The target is the RNA polymerase sigma factor 70 region 4 type 2 domain-containing protein from Acidimicrobiales, possibly just one domain of it: MDDDPSATFATFFEQAEPRLRTALSGAFGAEVGRDAAADALAWAWQHRERLDGLDNPIGYLYRVGRSRALRDARRREEPCPADGMEDPREDPDPELTLLALLAELPEHQRVAVWMVHGLGYRHAEVGALLGCATATVATHVRRGLSRLRRQLEVETRV

The starting design was a 65-residue minibinder: PYFPSNSPDYRYYGVMMLRMYLYNPELYDRYMEEMEEAVKKGASEEEIERVMQKYVDEFKRSLRQ

Structure prediction before any mutation:
Amino acid sequence: MDDDPSATFATFFEQAEPRLRTALSGAFGAEVGRDAAADALAWAWQHRERLDGLDNPIGYLYRVGRSRALRDARRREEPCPADGMEDPREDPDPELTLLALLAELPEHQRVAVWMVHGLGYRHAEVGALLGCATATVATHVRRGLSRLRRQLEVETRV
Amino acid sequence: PYFPSNSPDYRYYGVMMLRMYLYNPELYDRYMEEMEEAVKKGASEEEIERVMQKYVDEFKRSLRQ
């Protein structure tokens, strides 16, 4: 098993990248989250030996990306719907409405709802990313969904 | 989990599936059953995305009624 370090990182990257990207994009938005995931993976390449000693390397990388995302979010200057004041206001795109409501959830509830019911990840996989137990993910999902339903005024039986 | 997270449209599908779960949970349950079956049969990424789009289209139609 005489592996080139680049090949070993490529294997790790292949498995970690989609999880980090989808989690950080769910937490911080598509642009900021994608960039944060890329930064975390670049950090992982430079600090491979430290990752080998960790119990939960993907959870650590989530925290690295999160730190970068929070810094970038503070500097973010994006046009908002209010900037289109000359545009006749039509009903907001339902997709954008849901994303805005997701953004109002606490971070872990937002990530858990998004990854479990949006993308079909297992509770254990989300628990590894967030550094919490599987049962804690289930609580995040339940509480996040309750808040979303109240905000959408949705009548569902779940 | 086998969702096309590498697809350029994965965020769109994620939002639509979450909306389906919230607004039409019976349709969401059928979607999950068909998706689970497709994965068990070794469906390609193209087939998986086709199943997702089929249910997205059905969900959109249900909203117009």

The site was mostly helical. The binder's first helix lay across a hydrophobic patch formed by the target's Leu98, Leu99, Leu102, Val113, Trp114 and Leu119, with target Glu95 and Arg149 at the edges. The binder's N-terminal loop reached target Arg21 and Tyr121, and Tyr28 on its second helix hydrogen-bonded to the backbone of target His117.

All structures here were modelled, and every binding verdict is a prediction drawn from the modelled interface, with nothing measured. Each mutant was built on the best design so far, which I call the parent.

Between the parent and Y10T+L18R+Y23G, the parent was the better predicted binder by far. The mutant had no reliable pose. Binder Tyr10 had rested on target Thr22 and Leu119, Leu18 on target Leu98, Leu102 and Val113, and Tyr23 on target Leu152. Burying arginine in Leu18's greasy pocket is an obvious suspect, though the swaps were not separated.

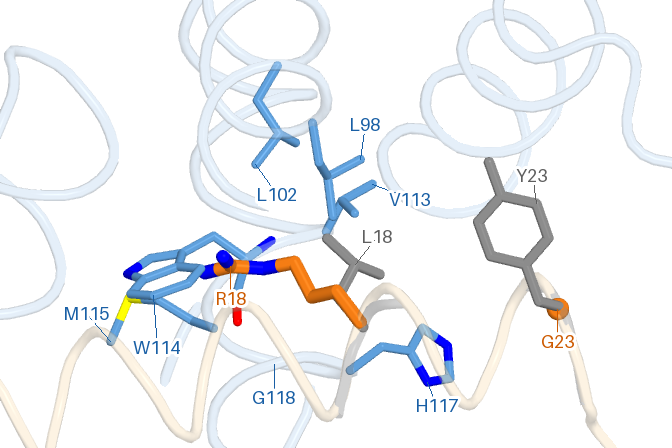
L18R and Y23G laid onto the parent's pose near target Leu98, Leu102 and Val113, with old side chains gray, new ones orange and target residues blue. Here and below, any dashes link polar atoms that lie close in one sampled model; the description keeps to bonds found in a majority of the models.

G14A helped predicted binding and became the parent. Binder Gly14 had only grazed target Trp114, Gly118 and Leu119, whereas alanine settled against them. The added methyl probably filled a small hydrophobic gap, and alanine also suits a helix better than glycine does.

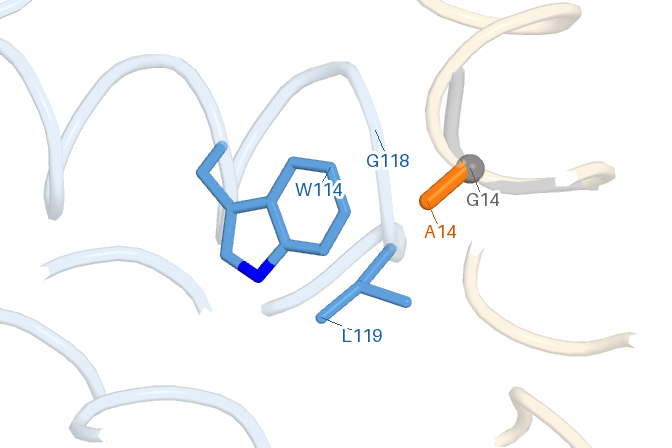
G14A beside target Trp114, Gly118 and Leu119.

The computed effect of R19Y+Y21F+L22F was strongly negative, and no convincing pose emerged. In the parent, binder Arg19 formed a salt bridge with target Glu95, Tyr21 lay against target His117 and Leu145, and Leu22 against target Arg149. The swaps removed a charge and a hydroxyl and added bulk, and any of those changes could have mattered.

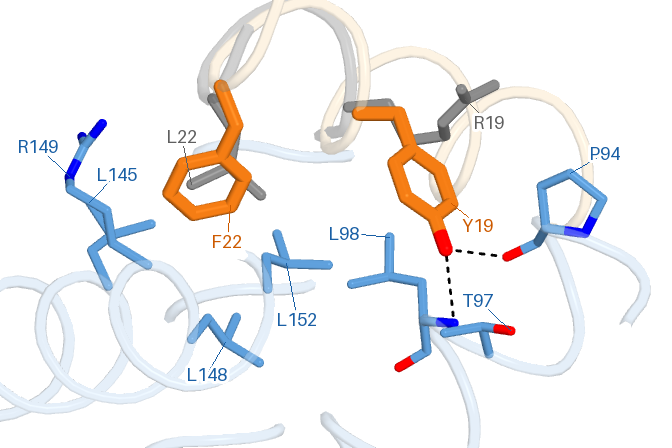
R19Y and L22F near target Leu98, Leu145 and Arg149.

Set against the parent, V15I+L18F+Y21F was a much weaker binder in the model, which could not place it with confidence. Binder Val15 had fitted against target Glu95, Leu99 and Trp114, near Leu18's pocket. These swaps look conservative, but enlarging both residues may have overfilled a snug surface, and the loss of Tyr21's hydroxyl may have contributed.

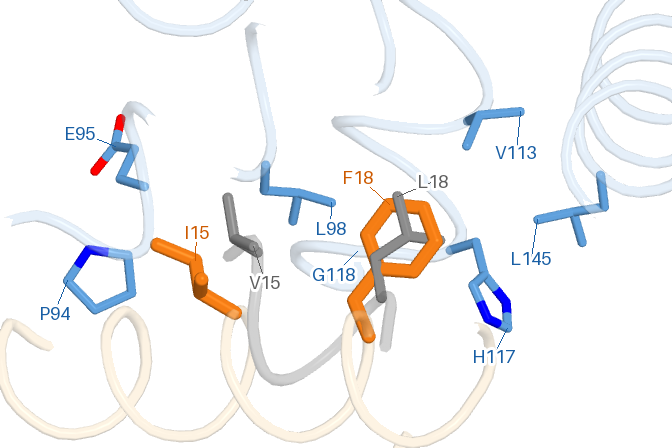
L18F and V15I near target Glu95, Leu98 and Val113.

R19Q made the binder less potent in the prediction. Glutamine still touched target Leu98, as the arginine had, but the salt bridge to target Glu95 was gone. That suggests the charge was worth something beyond the packing.

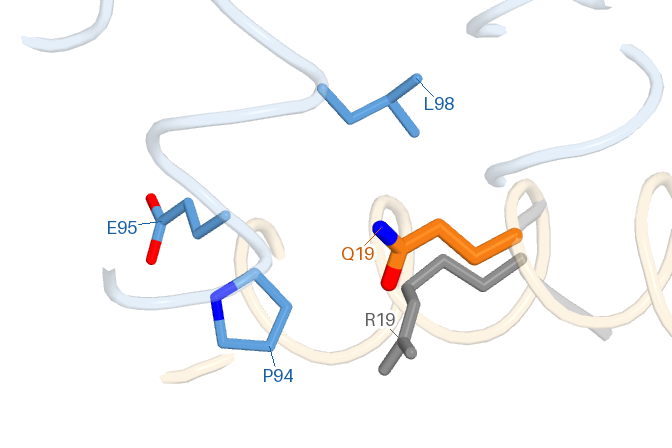
R19Q beside target Pro94, Glu95 and Leu98.

The sequence containing P1M+Y2W+L18F was predicted to bind much more loosely and lacked a dependable pose. Binder Pro1 had contacted target Tyr121 and Glu125, while Tyr2 only brushed target Arg122. Phenylalanine at 18 again accompanied a large loss, which hints at a pocket unsuited to a ring, although the N-terminal swaps cannot be cleared.

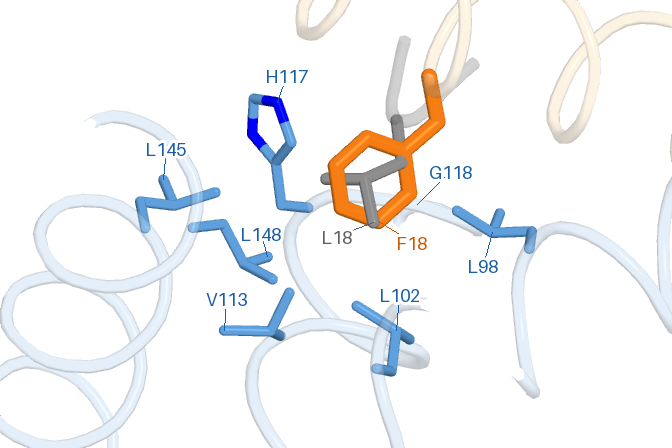
L18F among target Leu98, Leu102 and Val113.

Of the parent and A14K, the model much preferred the parent. Lysine touched target Leu119 and hydrogen-bonded to its backbone, but gave up alanine's packing on target Trp114 and Gly118, and the whole binder shifted. Binder Arg11 gained a salt bridge to target Glu95, and Tyr12 and Val15 met target Pro94, while Pro1, Phe3 and Ser5 lost contacts. A gap that suited a methyl apparently had no room for lysine.

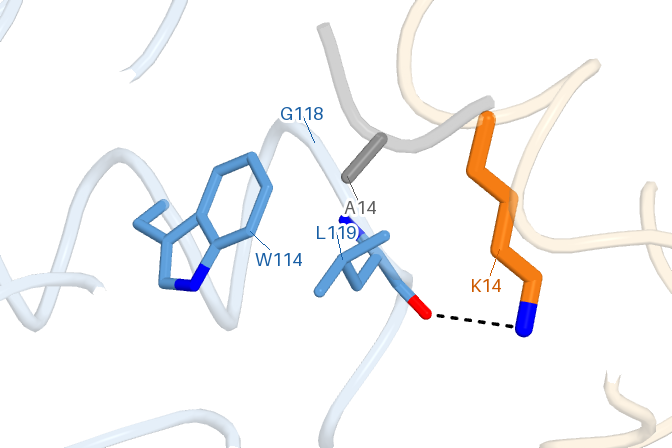
A14K next to target Trp114, Gly118 and Leu119.

Y10D+L18Y+Y21Q hurt predicted binding badly, leaving no trustworthy pose. It removed the binder's rings from target Leu119 and His117 and put a large side chain with a polar tip where Leu18 had been. Each change could plausibly weaken hydrophobic packing, so I would not blame one alone.

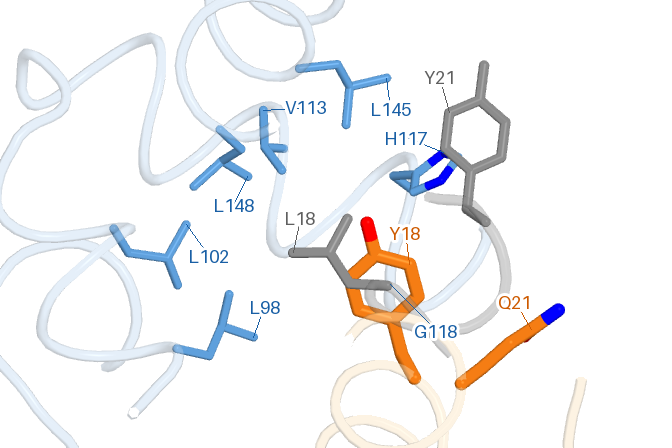
L18Y and Y21Q near target Leu102, Val113, His117 and Leu145.

The modelled effect of F3V was about neutral, so the parent stayed. Valine kept phenylalanine's contact with target Leu119, and the binder's backbone at positions 2 and 3 gained hydrogen bonds to the backbone of that residue. The ring seemed dispensable, perhaps because backbone pairing made up for the smaller side chain.

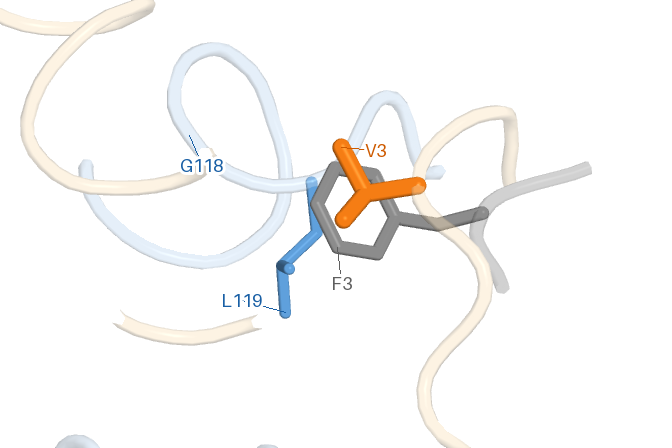
F3V beside target Gly118 and Leu119.

M16V+R19F+Y23H came out far weaker than the parent in the prediction, with its placement uncertain. Binder Met16 had leaned on target Glu95, Arg19 had paired with that same glutamate, and Tyr23 had hardly reached target Leu152. Losing the salt bridge probably contributed, and valine is also a poorer helix former than methionine.

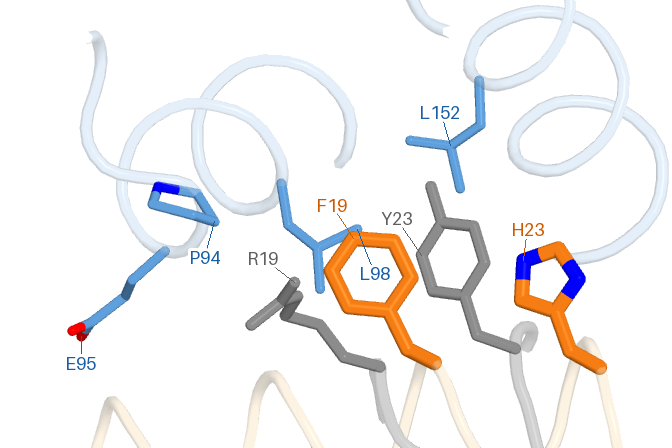
R19F and Y23H near target Glu95, Leu98 and Leu152.

Y10F+R11M+Y21W left the binder much less potent as computed. Binder Phe10 kept target Thr22 and reached Ser25 but lost Leu119. Met11 still lay on target Ala30 and Trp114, without arginine's hydrogen bond to the backbone of target Ser25. Trp21 kept tyrosine's partners, and binder Leu18 even gained contacts. The lost hydrogen bond and Leu119 packing may have outweighed those gains.

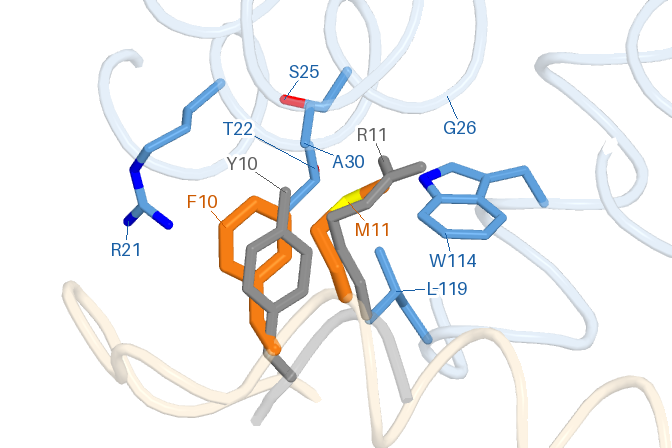
Y10F and R11M near target Thr22, Ser25, Trp114 and Leu119.

With F3L, the binder was expected to hold the target more loosely. Leucine made no lasting contact where phenylalanine had touched target Leu119, although binder Ser5 picked up target Pro18. Since the smaller valine had been tolerated, shape or loop conformation probably mattered more than size.

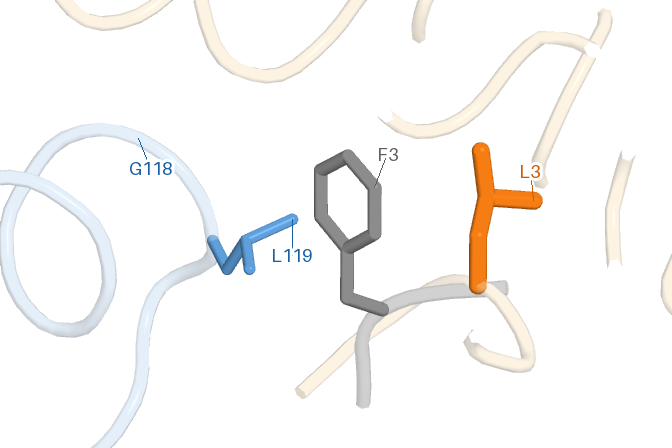
F3L near target Gly118 and Leu119.

Between F3L+S5A+Y21A and the parent, the prediction favored the parent. Binder Leu3 again found no stable partner, and Ala5 touched target Arg21 without serine's hydrogen bonds. Ala21 kept target His117, lost Leu145 and made a backbone hydrogen bond to target Arg149. Binder Met16 left target Glu95, while Tyr2, Leu22 and Tyr28 gained packing. F3L had been unfavorable alone, so the cost of the alanines was unclear.

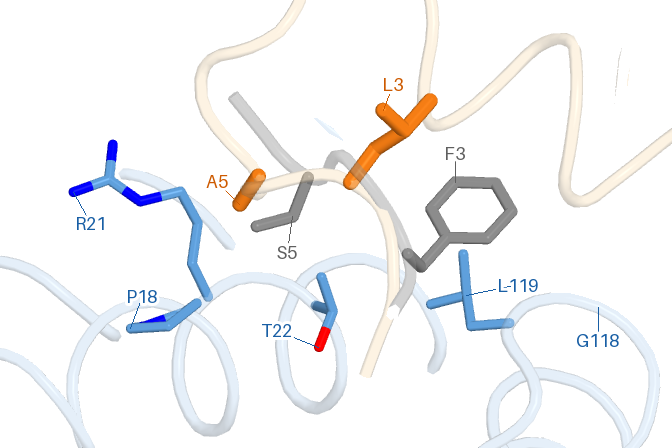
S5A and F3L near target Pro18, Arg21 and Leu119.

V15L+L22E+Y23K did great harm to computed binding and gave no credible pose. Glutamate at binder position 22 might have been expected to pair with target Arg149, but no such pairing could be established. The mutant also lengthened Val15 beside target Leu99 and Trp114 and put a charge near target Leu152, so the cause remained open.

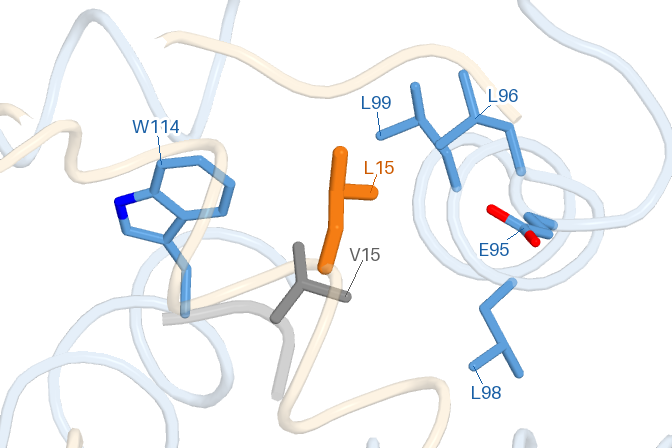
V15L near target Glu95, Leu99 and Trp114.

The predicted effect of F3L+V15A+Y21M was sharply negative. Binder Leu3 did touch target Leu119 here, but Ala15 no longer reached target Leu99 or Trp114, and Met21 kept target His117 while losing Leu145. Binder Leu22 picked up Leu145, and Arg19 lost its salt bridge. Thinner packing at the center probably added to any cost from F3L.

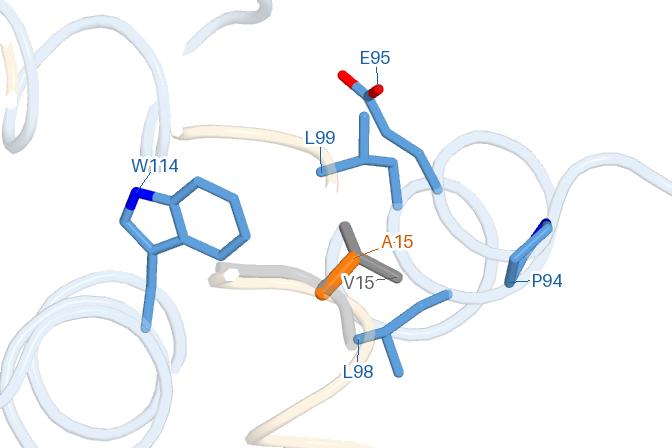
V15A near target Glu95, Leu98, Leu99 and Trp114.

Compared with the parent, L22R was a far weaker predicted binder, with no well-defined pose. Binder Leu22 had packed against target Arg149, close to target Leu145 and Leu152. Arginine probably both spoiled a nonpolar fit and brought like charges together.

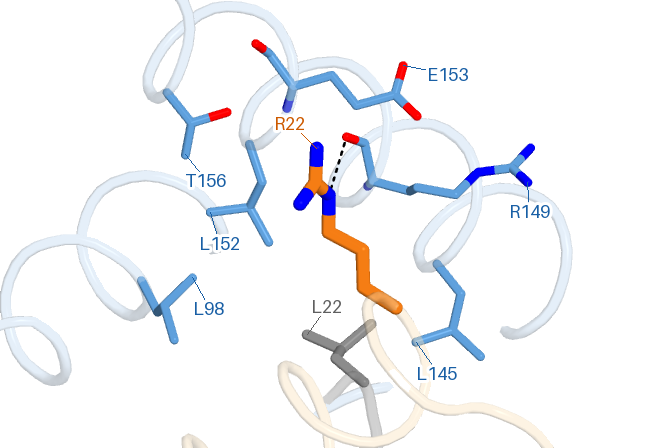
L22R near target Leu145, Arg149 and Leu152.

R19N lowered the binder's modelled potency. Like glutamine, asparagine kept target Leu98 and lost the salt bridge to target Glu95. Binder Met16 also came away from Glu95, while Val15 gained target Leu98. With neutral amides of both lengths falling short, the missing charge was the likeliest reason.

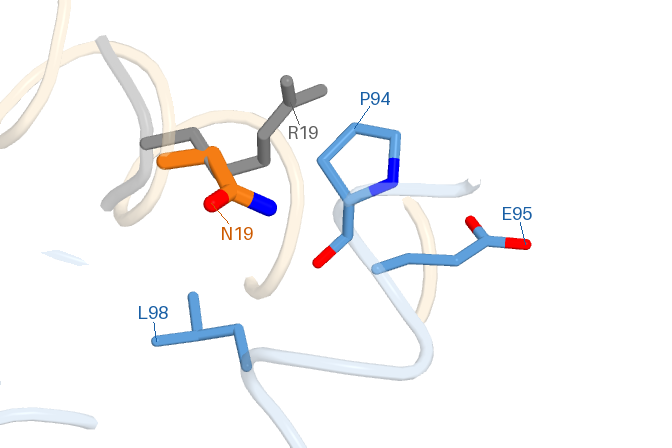
R19N beside target Pro94, Glu95 and Leu98.

The sequence containing F3R+Y23R+N24F was predicted to bind more tightly and became the parent. Binder Arg3 traded target Leu119 for packing on target Tyr121 and a salt bridge with target Glu125, despite lying near the like-charged target Arg19. Binder Ser5 now hydrogen-bonded to Tyr121, which Pro1 had left, and Tyr10 gained target Arg21. Neither Arg23 nor Phe24 held a steady contact. The new salt bridge is a tempting explanation, but F3R was never tried alone.

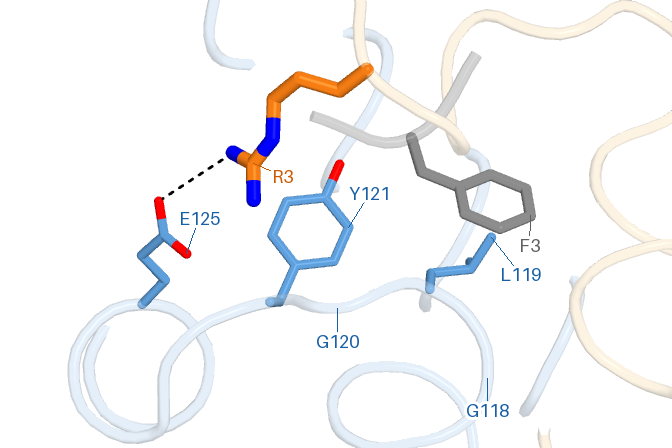
F3R near target Leu119, Tyr121 and Glu125.

Of L22K and its parent, the parent was predicted to bind far better, and the mutant could not be positioned reliably. Like arginine, lysine put a positive charge where binder Leu22 had rested on target Arg149. Repulsion and lost nonpolar packing would fit both results.

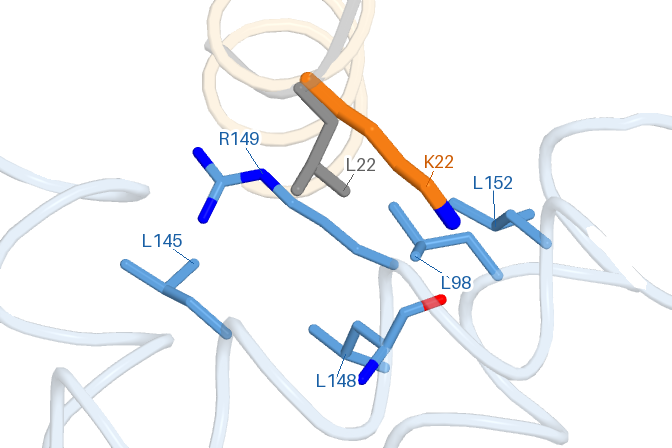
L22K laid onto the parent's pose near target Leu145, Arg149 and Leu152.

The best design overall carried G14A and F3R+Y23R+N24F. It had a confidently modelled interface and was predicted to bind far better than the start: PYRPSNSPDYRYYAVMMLRMYLRFPELYDRYMEEMEEAVKKGASEEEIERVMQKYVDEFKRSLRQ

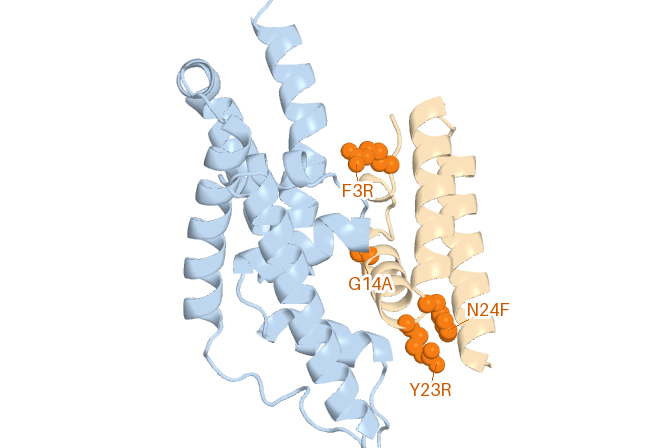
The whole final complex, with the target pale blue, the binder pale orange and side chains that differ from the start shown as orange spheres.

For this target, the predictions favored a helix with a closely fitted nonpolar face. The clearest preference was for alanine at binder position 14, against target Trp114, Gly118 and Leu119, over both glycine and lysine. Binder Val15 and Leu18 covered the hydrophobic center, flanked by Tyr10 and Tyr21. Every mutant that changed them fared worse, but always with other swaps present, so the case for keeping each is less direct. Leucine was favored at 22, against target Arg149.

Around that core, the models favored polar side chains with a matching partner. Binder Arg19 paired with target Glu95 and outperformed both amides. The best design also had Arg3 on target Glu125, Arg11 hydrogen-bonded to target Ser25, Ser5 to target Arg21 and Tyr121, and Tyr28 to target His117, though their separate contributions were not established. The predictions argued against a long charged side chain at 14, a positive charge at 22, a neutral residue at 19, leucine at 3 and, more tentatively, rings or charge at 18.